The target was a catechol 2,3-dioxygenase-like lactoylglutathione lyase family enzyme from Pseudomonadota.

Target sequence: MISLSKTITLGISLMLWLVTSATATGESSMRPDPLAQIRAEHVMISTGDYEGTLAWYEEILGFRVIHEWTVPDFADTRLAYMALNGFVIEVVGTPKAFQERQTPPDLGTALSDRGFGHLAFLAADVDAVATELERRGVVLLVPPTSFPASGRRLIFIRDNNGNMIEFLTPLSAYDTVDRHVKSTP

Starting minibinder sequence: MFTKKELRIYGDMSMFQSMLISAMEDEEDKKEMKKYKERFLKAKNLEEAVKVNREFFDFFESRQ

Predicted structure:
């Protein structure tokens, strides 16, 4: 049986492994690799509560609407791009009711739920982020906790639609602060 | 005691706890984590659940 510490480490380490593996495979050519130029641009959120989703991301996370539109053949569907620090959330809303994302009944069911698992944000100080989110009325699913195997200190929350969101600070960020403090006479 | 939205949050916390318990290799630490989970499952409202959830993660972190 694979332990969950190794399973959580495996999930987080898969992301770290992919980055490490990419650097190991590159042979530079005479022309740029067009895949080397790509950047994460947005993720999409499907919702039955368009206005509430815009409000949640504006009020809780500080996103701002930068563009809204509709689709002529689907007049009851509203779409928005919301931006924060160069990253975009695409909100796709219909007035039809959506089921909120449900918590799986057990670990086996949770691991069987394929697809993108959660959105993660880099934070300079995840503890400060956690404090501010709690002040804004957000409950932390995972309070600030360090995971040495992944090299991250992190939290988890859910948005108003039940989407899982992570905030993290690399543990290496604390080494720099410690060296500065210790080197001061 | 729990609203519908609070039950979802409570269930999410429970899932993370179960995942970390399953991942704990040390059997005595696993037993201790299960005691926190038992207290968590007896929470009468979200405030109690949040308090025990914090204690669960504080214990987990101390054992790494």
């Amino acid at each position: 049986m694979i332990s969950l510490s190794k399973t959580i480490t495996l999930g987080i380490s898969l992301m770290l492994w992919l980055v490490t593996s990419a650097t190991a495979t590159g042979e530079s050519s005479m022309r740029p690799d067009p895949l080397a130029q790509i950047r994460a641009e947005h993720v999409m959120i499907s919702t039955g509560d368009y206005e509430g989703t815009l409000a949640w991301y504006e009020e809780i996370l500080g996103f701002r609407v930068i563009h809204e539109w509709t689709v002529p053949d689907f007049a009851d569907t509203r779409l928005a791009y919301m931006a924060l620090n160069g990253f975009v959330i695409e909100v796709v809303g219909t007035p039809k009711a959506f089921q909120e994302r449900q918590t799986p009944p057990d670990l086996g069911t949770a691991l069987s739920d394929r697809g993108f698992g959660h959105l993660a944000f880099l934070a300079a100080d995840v503890d400060a982020v956690a404090t501010e989110l709690e002040r804004r009325g957000v409950v932390l699913l995972v309070p600030p906790t360090s995971f040495p195997a992944s090299g991250r200190r992190l939290i988890f929350i859910r948005d108003n639609n039940g989407n899982m969101i992570e905030f993290l600070t690399p543990l290496s960020a604390y080494d720099t602060v410690d060296r500065h403090v210790k080197s001061t006479p | 005691m729990f609203t519908k939205k609070e039950l979802r949050i409570y269930g999410d916390m429970s899932m993370f706890q179960s995942m970390l318990i399953s991942a704990m290799e040390d059997e005595e630490d696993k037993k201790e984590m299960k005691k926190y989970k038992e207290r968590f499952l007896k929470a009468k409202n979200l405030e109690e659940a949040v308090k025990v959830n914090r204690e669960f993660f504080d214990f987990f972190e101390s054992r790494q």

All structures and outcomes below were computed from a structural model, so they are plausible predictions that no experiment has checked.

Trial 1 made R8Q and M15N in the binder's first helix and gave a predicted gain. R8 had formed a salt bridge with target E100, but had also lain against the positively charged target R158. Q8 gave up both while keeping a backbone hydrogen bond to target T103. N15 traded most of methionine's packing for hydrogen bonds to the backbone of target P104 and L107. Less charge repulsion, a better polar fit or both may have helped, and the two changes were carried forward.

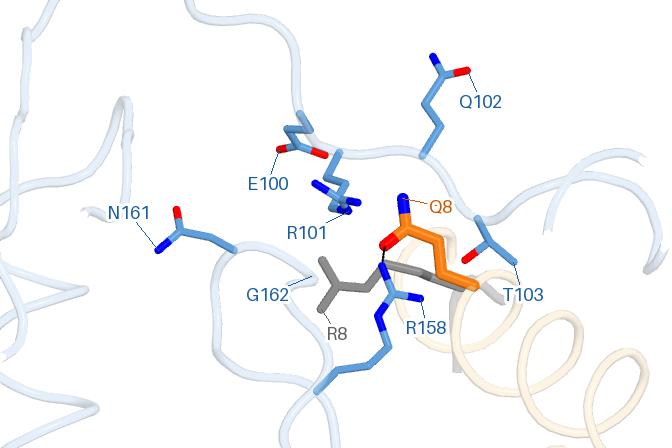
R8Q near target E100, T103 and R158, with the old side chain in gray, the new one in orange and target residues in blue. Throughout, dashed lines are the polar contacts of just the one model drawn; the text follows the consensus of the predictions, so the two can differ.

Trial 2 combined K30R and K34E in helix 2 with E61D in helix 3, and it ranked better than the best design so far. Neither helix 2 position was in steady contact with the target. The shorter D61 retained the salt bridge with target R153, the packing against T145 and the hydrogen bond to the backbone of S146. Its other hydrogen bond to that serine was lost, as was the contact of binder D12 with target T103. The contacts offered no clear reason for the gain. All three changes were kept.

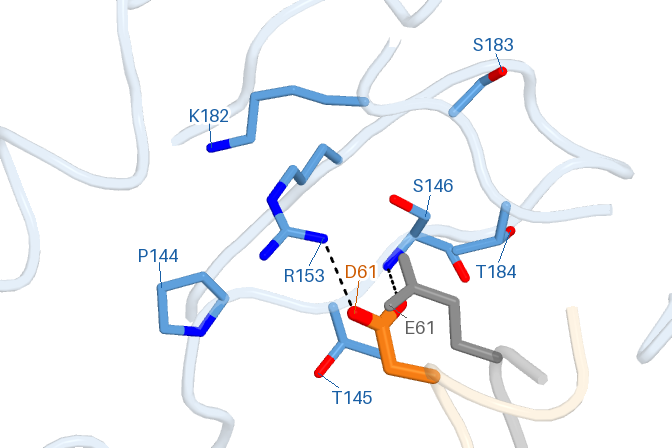
E61D beside target T145, S146 and R153.

In trial 3, M13I, N15A and F16M in helix 1 brought a large predicted loss. F16 had rested against target L141, V142, F156 and M164, whereas methionine reached only V142 and F156. I13 still met target L141, but A15 lost the hydrogen bond to target P104. The binder also shifted, and its Q8 no longer bonded to target T103. Thinner hydrophobic packing and weaker anchoring to the loop probably both contributed, and the changes were dropped.

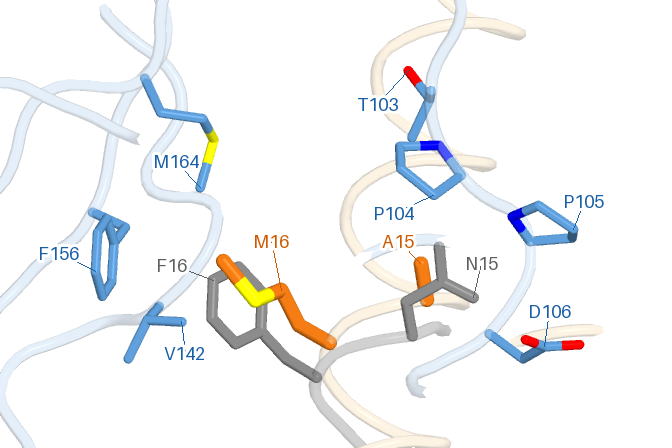
F16M and N15A with target P104, V142, F156 and M164.

Trial 4 introduced K4R in helix 1, E25R in a loop and F60L in helix 3, leaving predicted binding essentially unchanged. Binder positions 4 and 25 had no lasting contact with the target. L60 held on to target T145 but lost F147, while binder D12 regained contact with target T103. A smaller hydrophobic residue thus seemed tolerable at position 60, although none of these changes was kept.

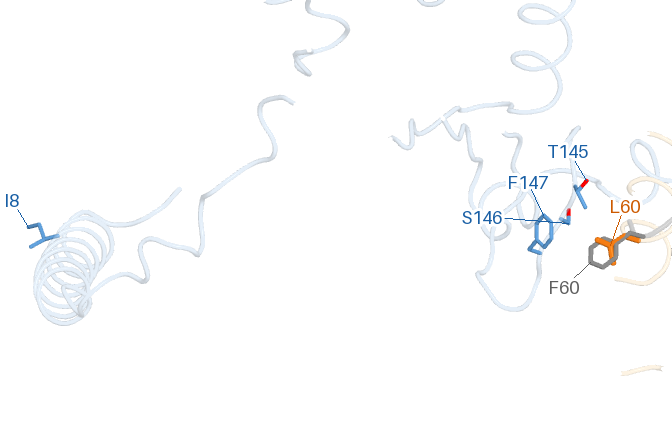
F60L next to target T145, S146 and F147.

Trial 5 joined F60L with D61R and Q64R at the binder's C-terminal end, and predicted affinity fell sharply. R61 found the backbone of target P144 and R64 that of S146, but the salt bridge with target R153 was gone. Binder Q8 and N15 also lost their bonds to target T103 and P104, though N15 gained one to L107. Since F60L had been tolerated in trial 4, the arginines were the likelier cause, especially the charge reversal at a position that had paired with a target arginine. The variant was discarded.

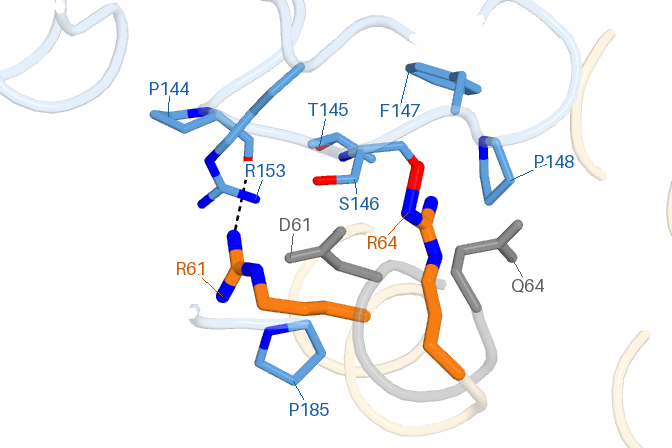
D61R and Q64R near target P144, S146, P148 and R153.

The changes of trial 6, I9L in helix 1, E32V and K37H in helix 2 and D58A in helix 3, were together predicted to be beneficial. Only position 9 steadily touched the target, and leucine lay against target V139 and L141 just as isoleucine had. Leucine and alanine generally favor helices more than the residues they replaced, which may have helped, but the contacts did not explain the result. All four changes entered the best design so far.

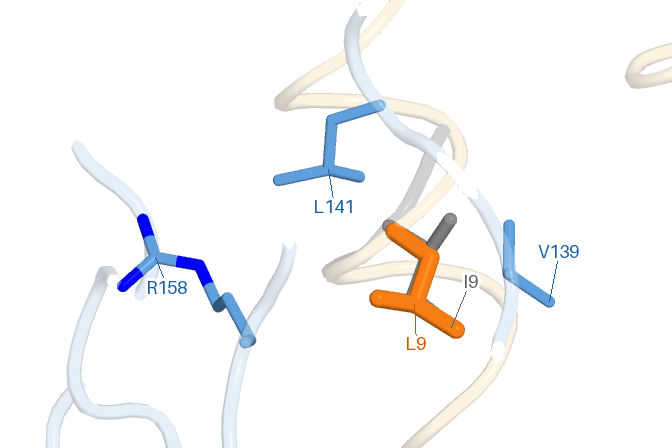
I9L with target V139, L141 and R158.

Trial 7 made Y10K in helix 1 and D29V in helix 2, and it ranked far worse. Neither original residue had a steady target contact, yet the variant could no longer be placed on the target with confidence. One or both might have supported the binder's own fold, so Y10 and D29 may have mattered indirectly. Both stayed in the design.

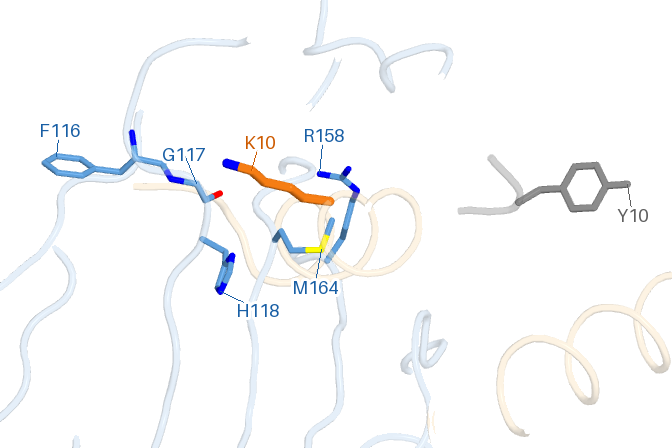
Y10K laid onto the earlier design's pose, with target F116, H118, R158 and M164.

With N15I and L20P in helix 1 and A58E in helix 3, trial 8 reduced predicted binding. I15 packed against target L107 in place of the hydrogen bond to the backbone of P104. Position 20 still only grazed target F147, and position 58 stayed out of contact. New interactions elsewhere, including a salt bridge from binder K4 to target E100, did not make up the difference. The missing hydrogen bond or proline's tendency to disrupt helices could have accounted for the loss, and the changes were set aside.

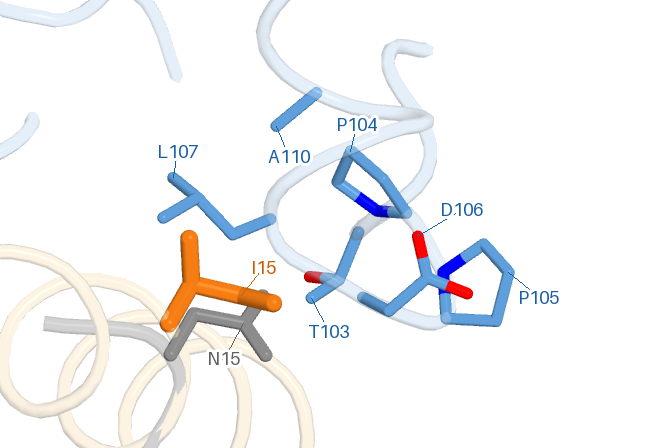
N15I alongside target P104, D106 and L107.

Trial 9, with K4E and S14A in helix 1 and E28K in helix 2, was predicted to be neutral. K4 had only brushed target E100, and none of the new residues made a steady contact. Even charge reversals appeared acceptable at these outlying positions. The best design so far stayed as it was.

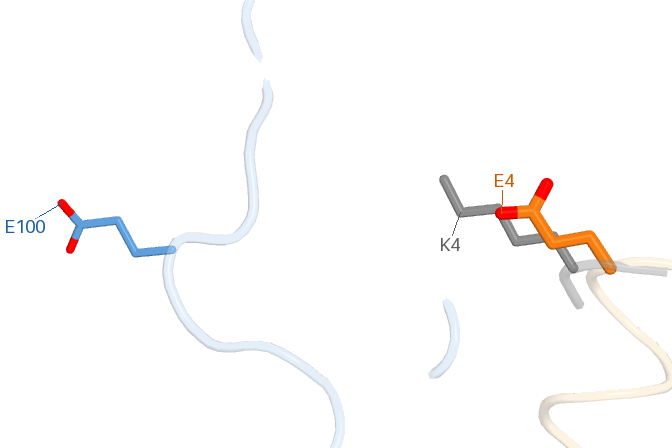
K4E and target E100.

Trial 10 put D12W in helix 1 and N53W and F60V in helix 3, for a large predicted loss. D12 had formed a salt bridge with target R158, N53 had bonded to the backbone of target L141, and F60 had covered target T145 and F147. The variant had no reliable binding pose and was rejected. Bulky tryptophans probably fitted poorly where small polar residues had met the target, though the share of each change was unknown.

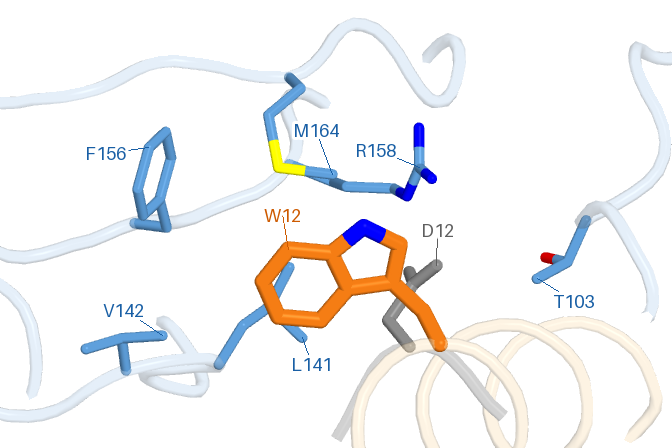
D12W superimposed on the earlier design's pose, near target T103, L141 and R158.

In trial 11, Q8Y in helix 1 came with F57Y and D61S in helix 3, and predicted affinity fell. Y8 made a backbone hydrogen bond to target T103, and Y57 preserved the packing against target V142, P143 and T145. S61, however, lost both the salt bridge with target R153 and the bond to the backbone of S146, which binder Q64 picked up. The missing acid was the most evident explanation. Nothing was carried forward.

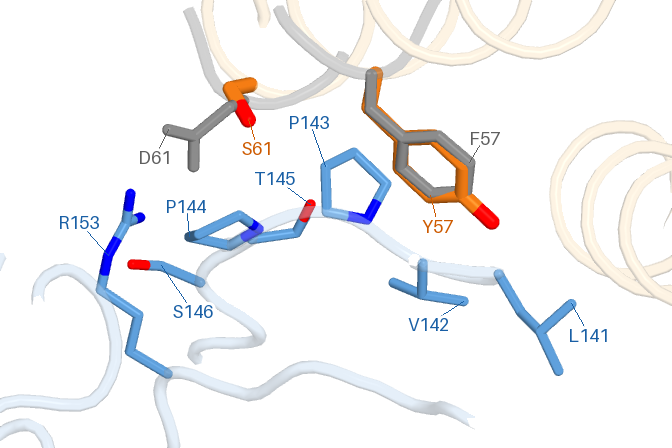
F57Y and D61S with target V142, P143, T145, S146 and R153.

Trial 12 made R30K in helix 2 with V52I and A58D in helix 3, and it ranked about the same as the best design so far. None of these positions engaged the target steadily, before or after. Two of the changes restored starting residues, which suggested that K30R and D58A had not driven the earlier gains. The variant was not adopted.

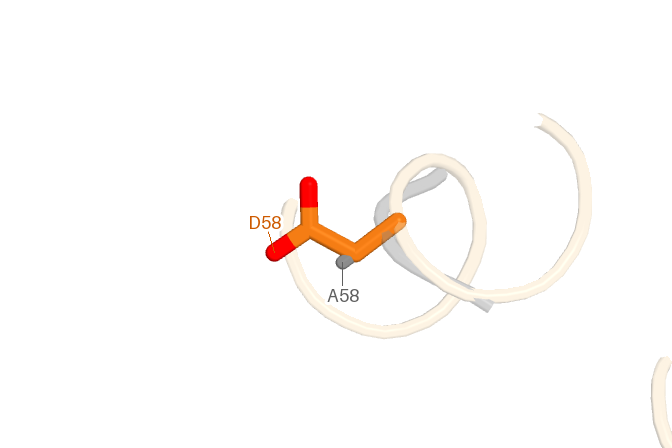
A58D, with no target residue near enough to be drawn.

The helix 1 changes L9E and F16R in trial 13 were predicted to be strongly deleterious. Between them, L9 and F16 had covered a hydrophobic patch formed by target V139, L141, V142, F156 and M164. With charged residues in their place, no convincing complex was modelled, probably because burying charges against nonpolar side chains is costly. Both changes were dropped.

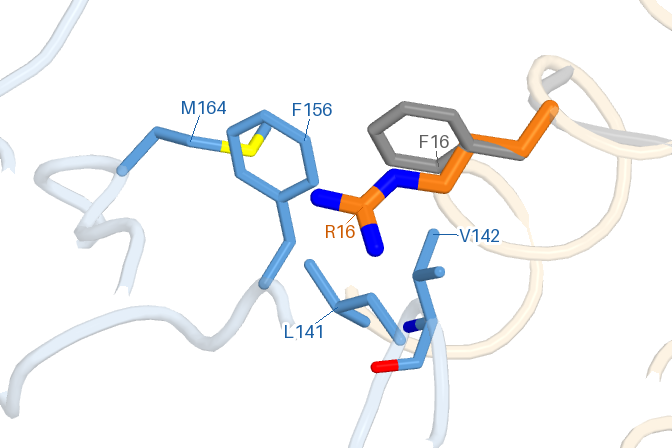
F16R placed on the earlier design's pose, with target L141, V142, F156 and M164.

Trial 14 altered helix 1 with K5A, L9F and F16M, and predicted binding was greatly reduced. A5 gave up only a faint contact with target D159 and N160. F9 kept target V139 but lost L141, and M16 lost target L141 and F156. Hydrophobic character alone was apparently not enough for this patch, where side-chain shape also seemed to count. The changes were not retained.

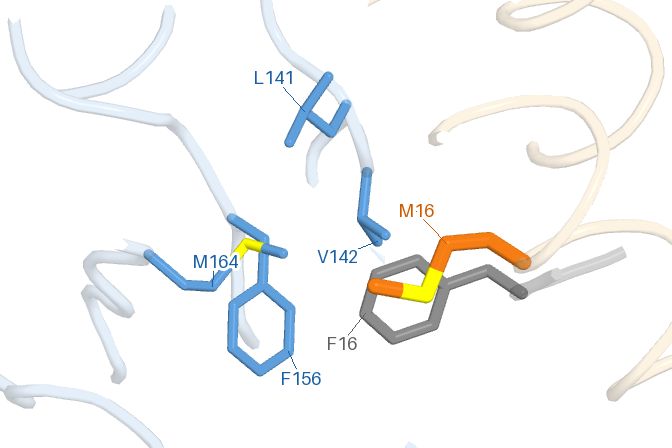
F16M among target L141, V142, F156 and M164.

Trial 15 paired N53D with D61N in helix 3 and ranked far worse. D53 lost the hydrogen bond to the backbone of target L141, plausibly because aspartate lacks the donor group of asparagine. N61 bonded to the backbone of target P144 and S146 but could not form the salt bridge with R153. The pair preserved net charge and roughly preserved size, so the placement of the amide and the acid seemed to matter. Neither change was kept.

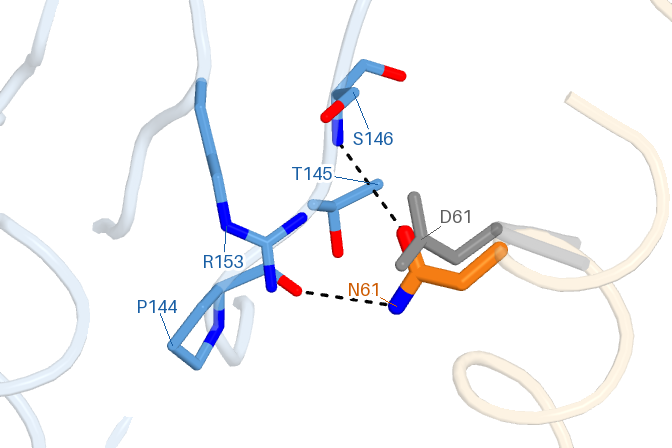
D61N near target P144, T145, S146 and R153.

L9M, G11Q and F16L, all in helix 1, made up trial 16 and caused a steep fall in predicted affinity. M9 still lay against target V139 and L141, and Q11 lost only glycine's marginal contact with target T103. L16 reached just V142 of the target patch that phenylalanine had spanned. Removal of the ring was the likeliest cause, and the variant was set aside.

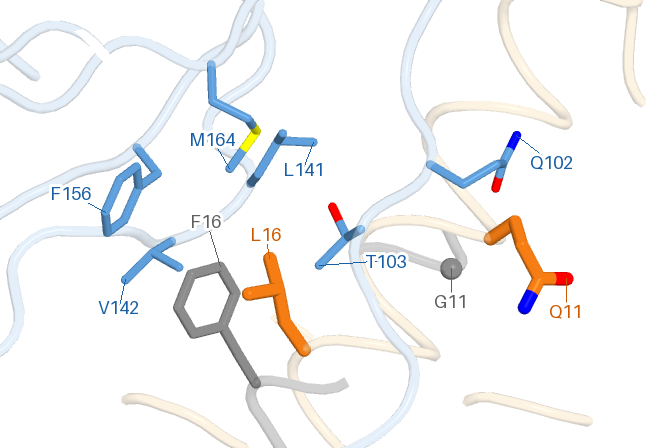
F16L and G11Q with target T103, L141, V142, F156 and M164.

Trial 17 brought Q8S, D12S and M13W into helix 1, with a large predicted loss. Q8 had touched the target only lightly, but D12 had paired with target R158, and both D12 and M13 had rested against target L141. As in trial 10, which also replaced D12, no dependable pose emerged. That pointed to the salt bridge, although both variants also added tryptophan at a position next to target L141, so crowding remained possible. The changes were discarded.

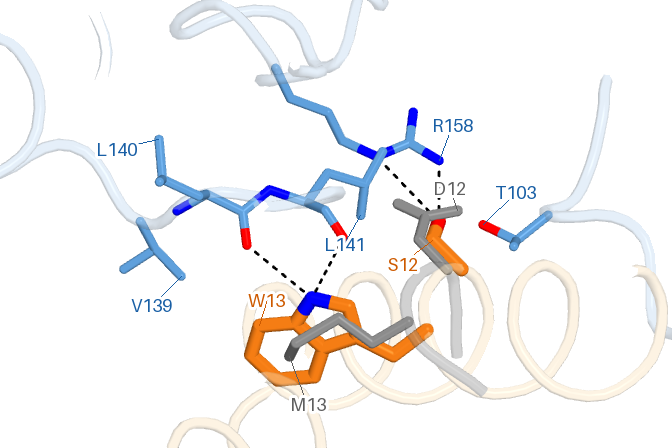
D12S and M13W overlaid on the earlier design's pose, near target T103, L141 and R158.

Trial 18 combined Q8R and F16M in helix 1 with E34K and H37Y in helix 2, and it ranked worse. R8 restored the salt bridge with target E100, and the helix 2 positions remained without steady contacts. M16 met target V142 and M164 but not L141 or F156. Poorer packing there was a likely contributor, since every variant lacking F16 had ranked lower, though that residue was never changed alone. These changes were also dropped.

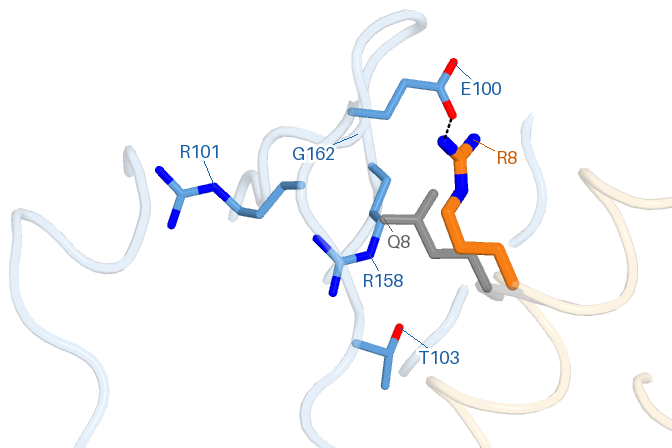
Q8R beside target E100, T103 and R158.

The best design overall came from trial 6 and carried R8Q, I9L, M15N, K30R, E32V, K34E, K37H, D58A and E61D. It ranked far better than the starting design, and its interface was predicted with confidence.

Final sequence: MFTKKELQLYGDMSNFQSMLISAMEDEEDRKVMEKYHERFLKAKNLEEAVKVNREFFAFFDSRQ

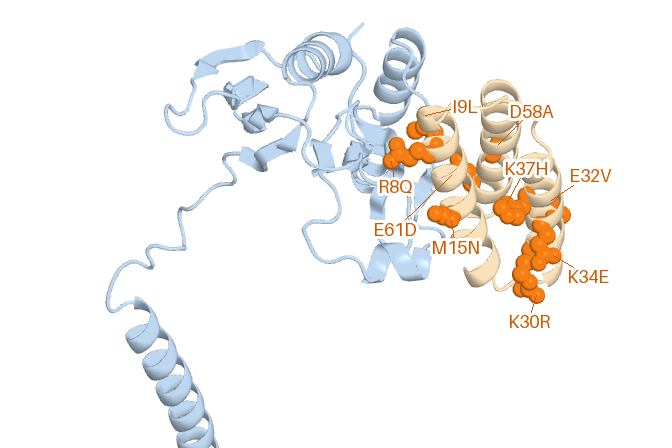
The final complex, with the target in pale blue, the binder in pale orange and the side chains that differ from the start as orange spheres.

The predictions favored a binder that covered the target's hydrophobic surface with helices 1 and 3. On helix 1, this meant phenylalanine at position 16 against target L141, V142, F156 and M164, supported by aliphatic residues at positions 9 and 13 around target L141 and by M19 on target L107. On helix 3, the F57 ring lay against target V142, P143 and T145, while F60 covered T145 and F147 and appeared to tolerate replacement by leucine.

Around that core, the predictions favored short polar side chains with specific partners: aspartates at positions 12 and 61 for target R158 and R153, and asparagines at positions 15 and 53 for the backbone of target P104 and L141. Neutral glutamine at position 8 accompanied better rankings than arginine did. Because changes always came in groups, these preferences were inferences. The changes to avoid appeared to be replacing F16, putting charge on the hydrophobic patch, removing either acid, crowding target L141 with bulky rings and placing proline in helix 1. Many positions outside the interface accepted substitutions, but the large predicted loss with Y10K and D29V suggested that even these could not all be changed freely.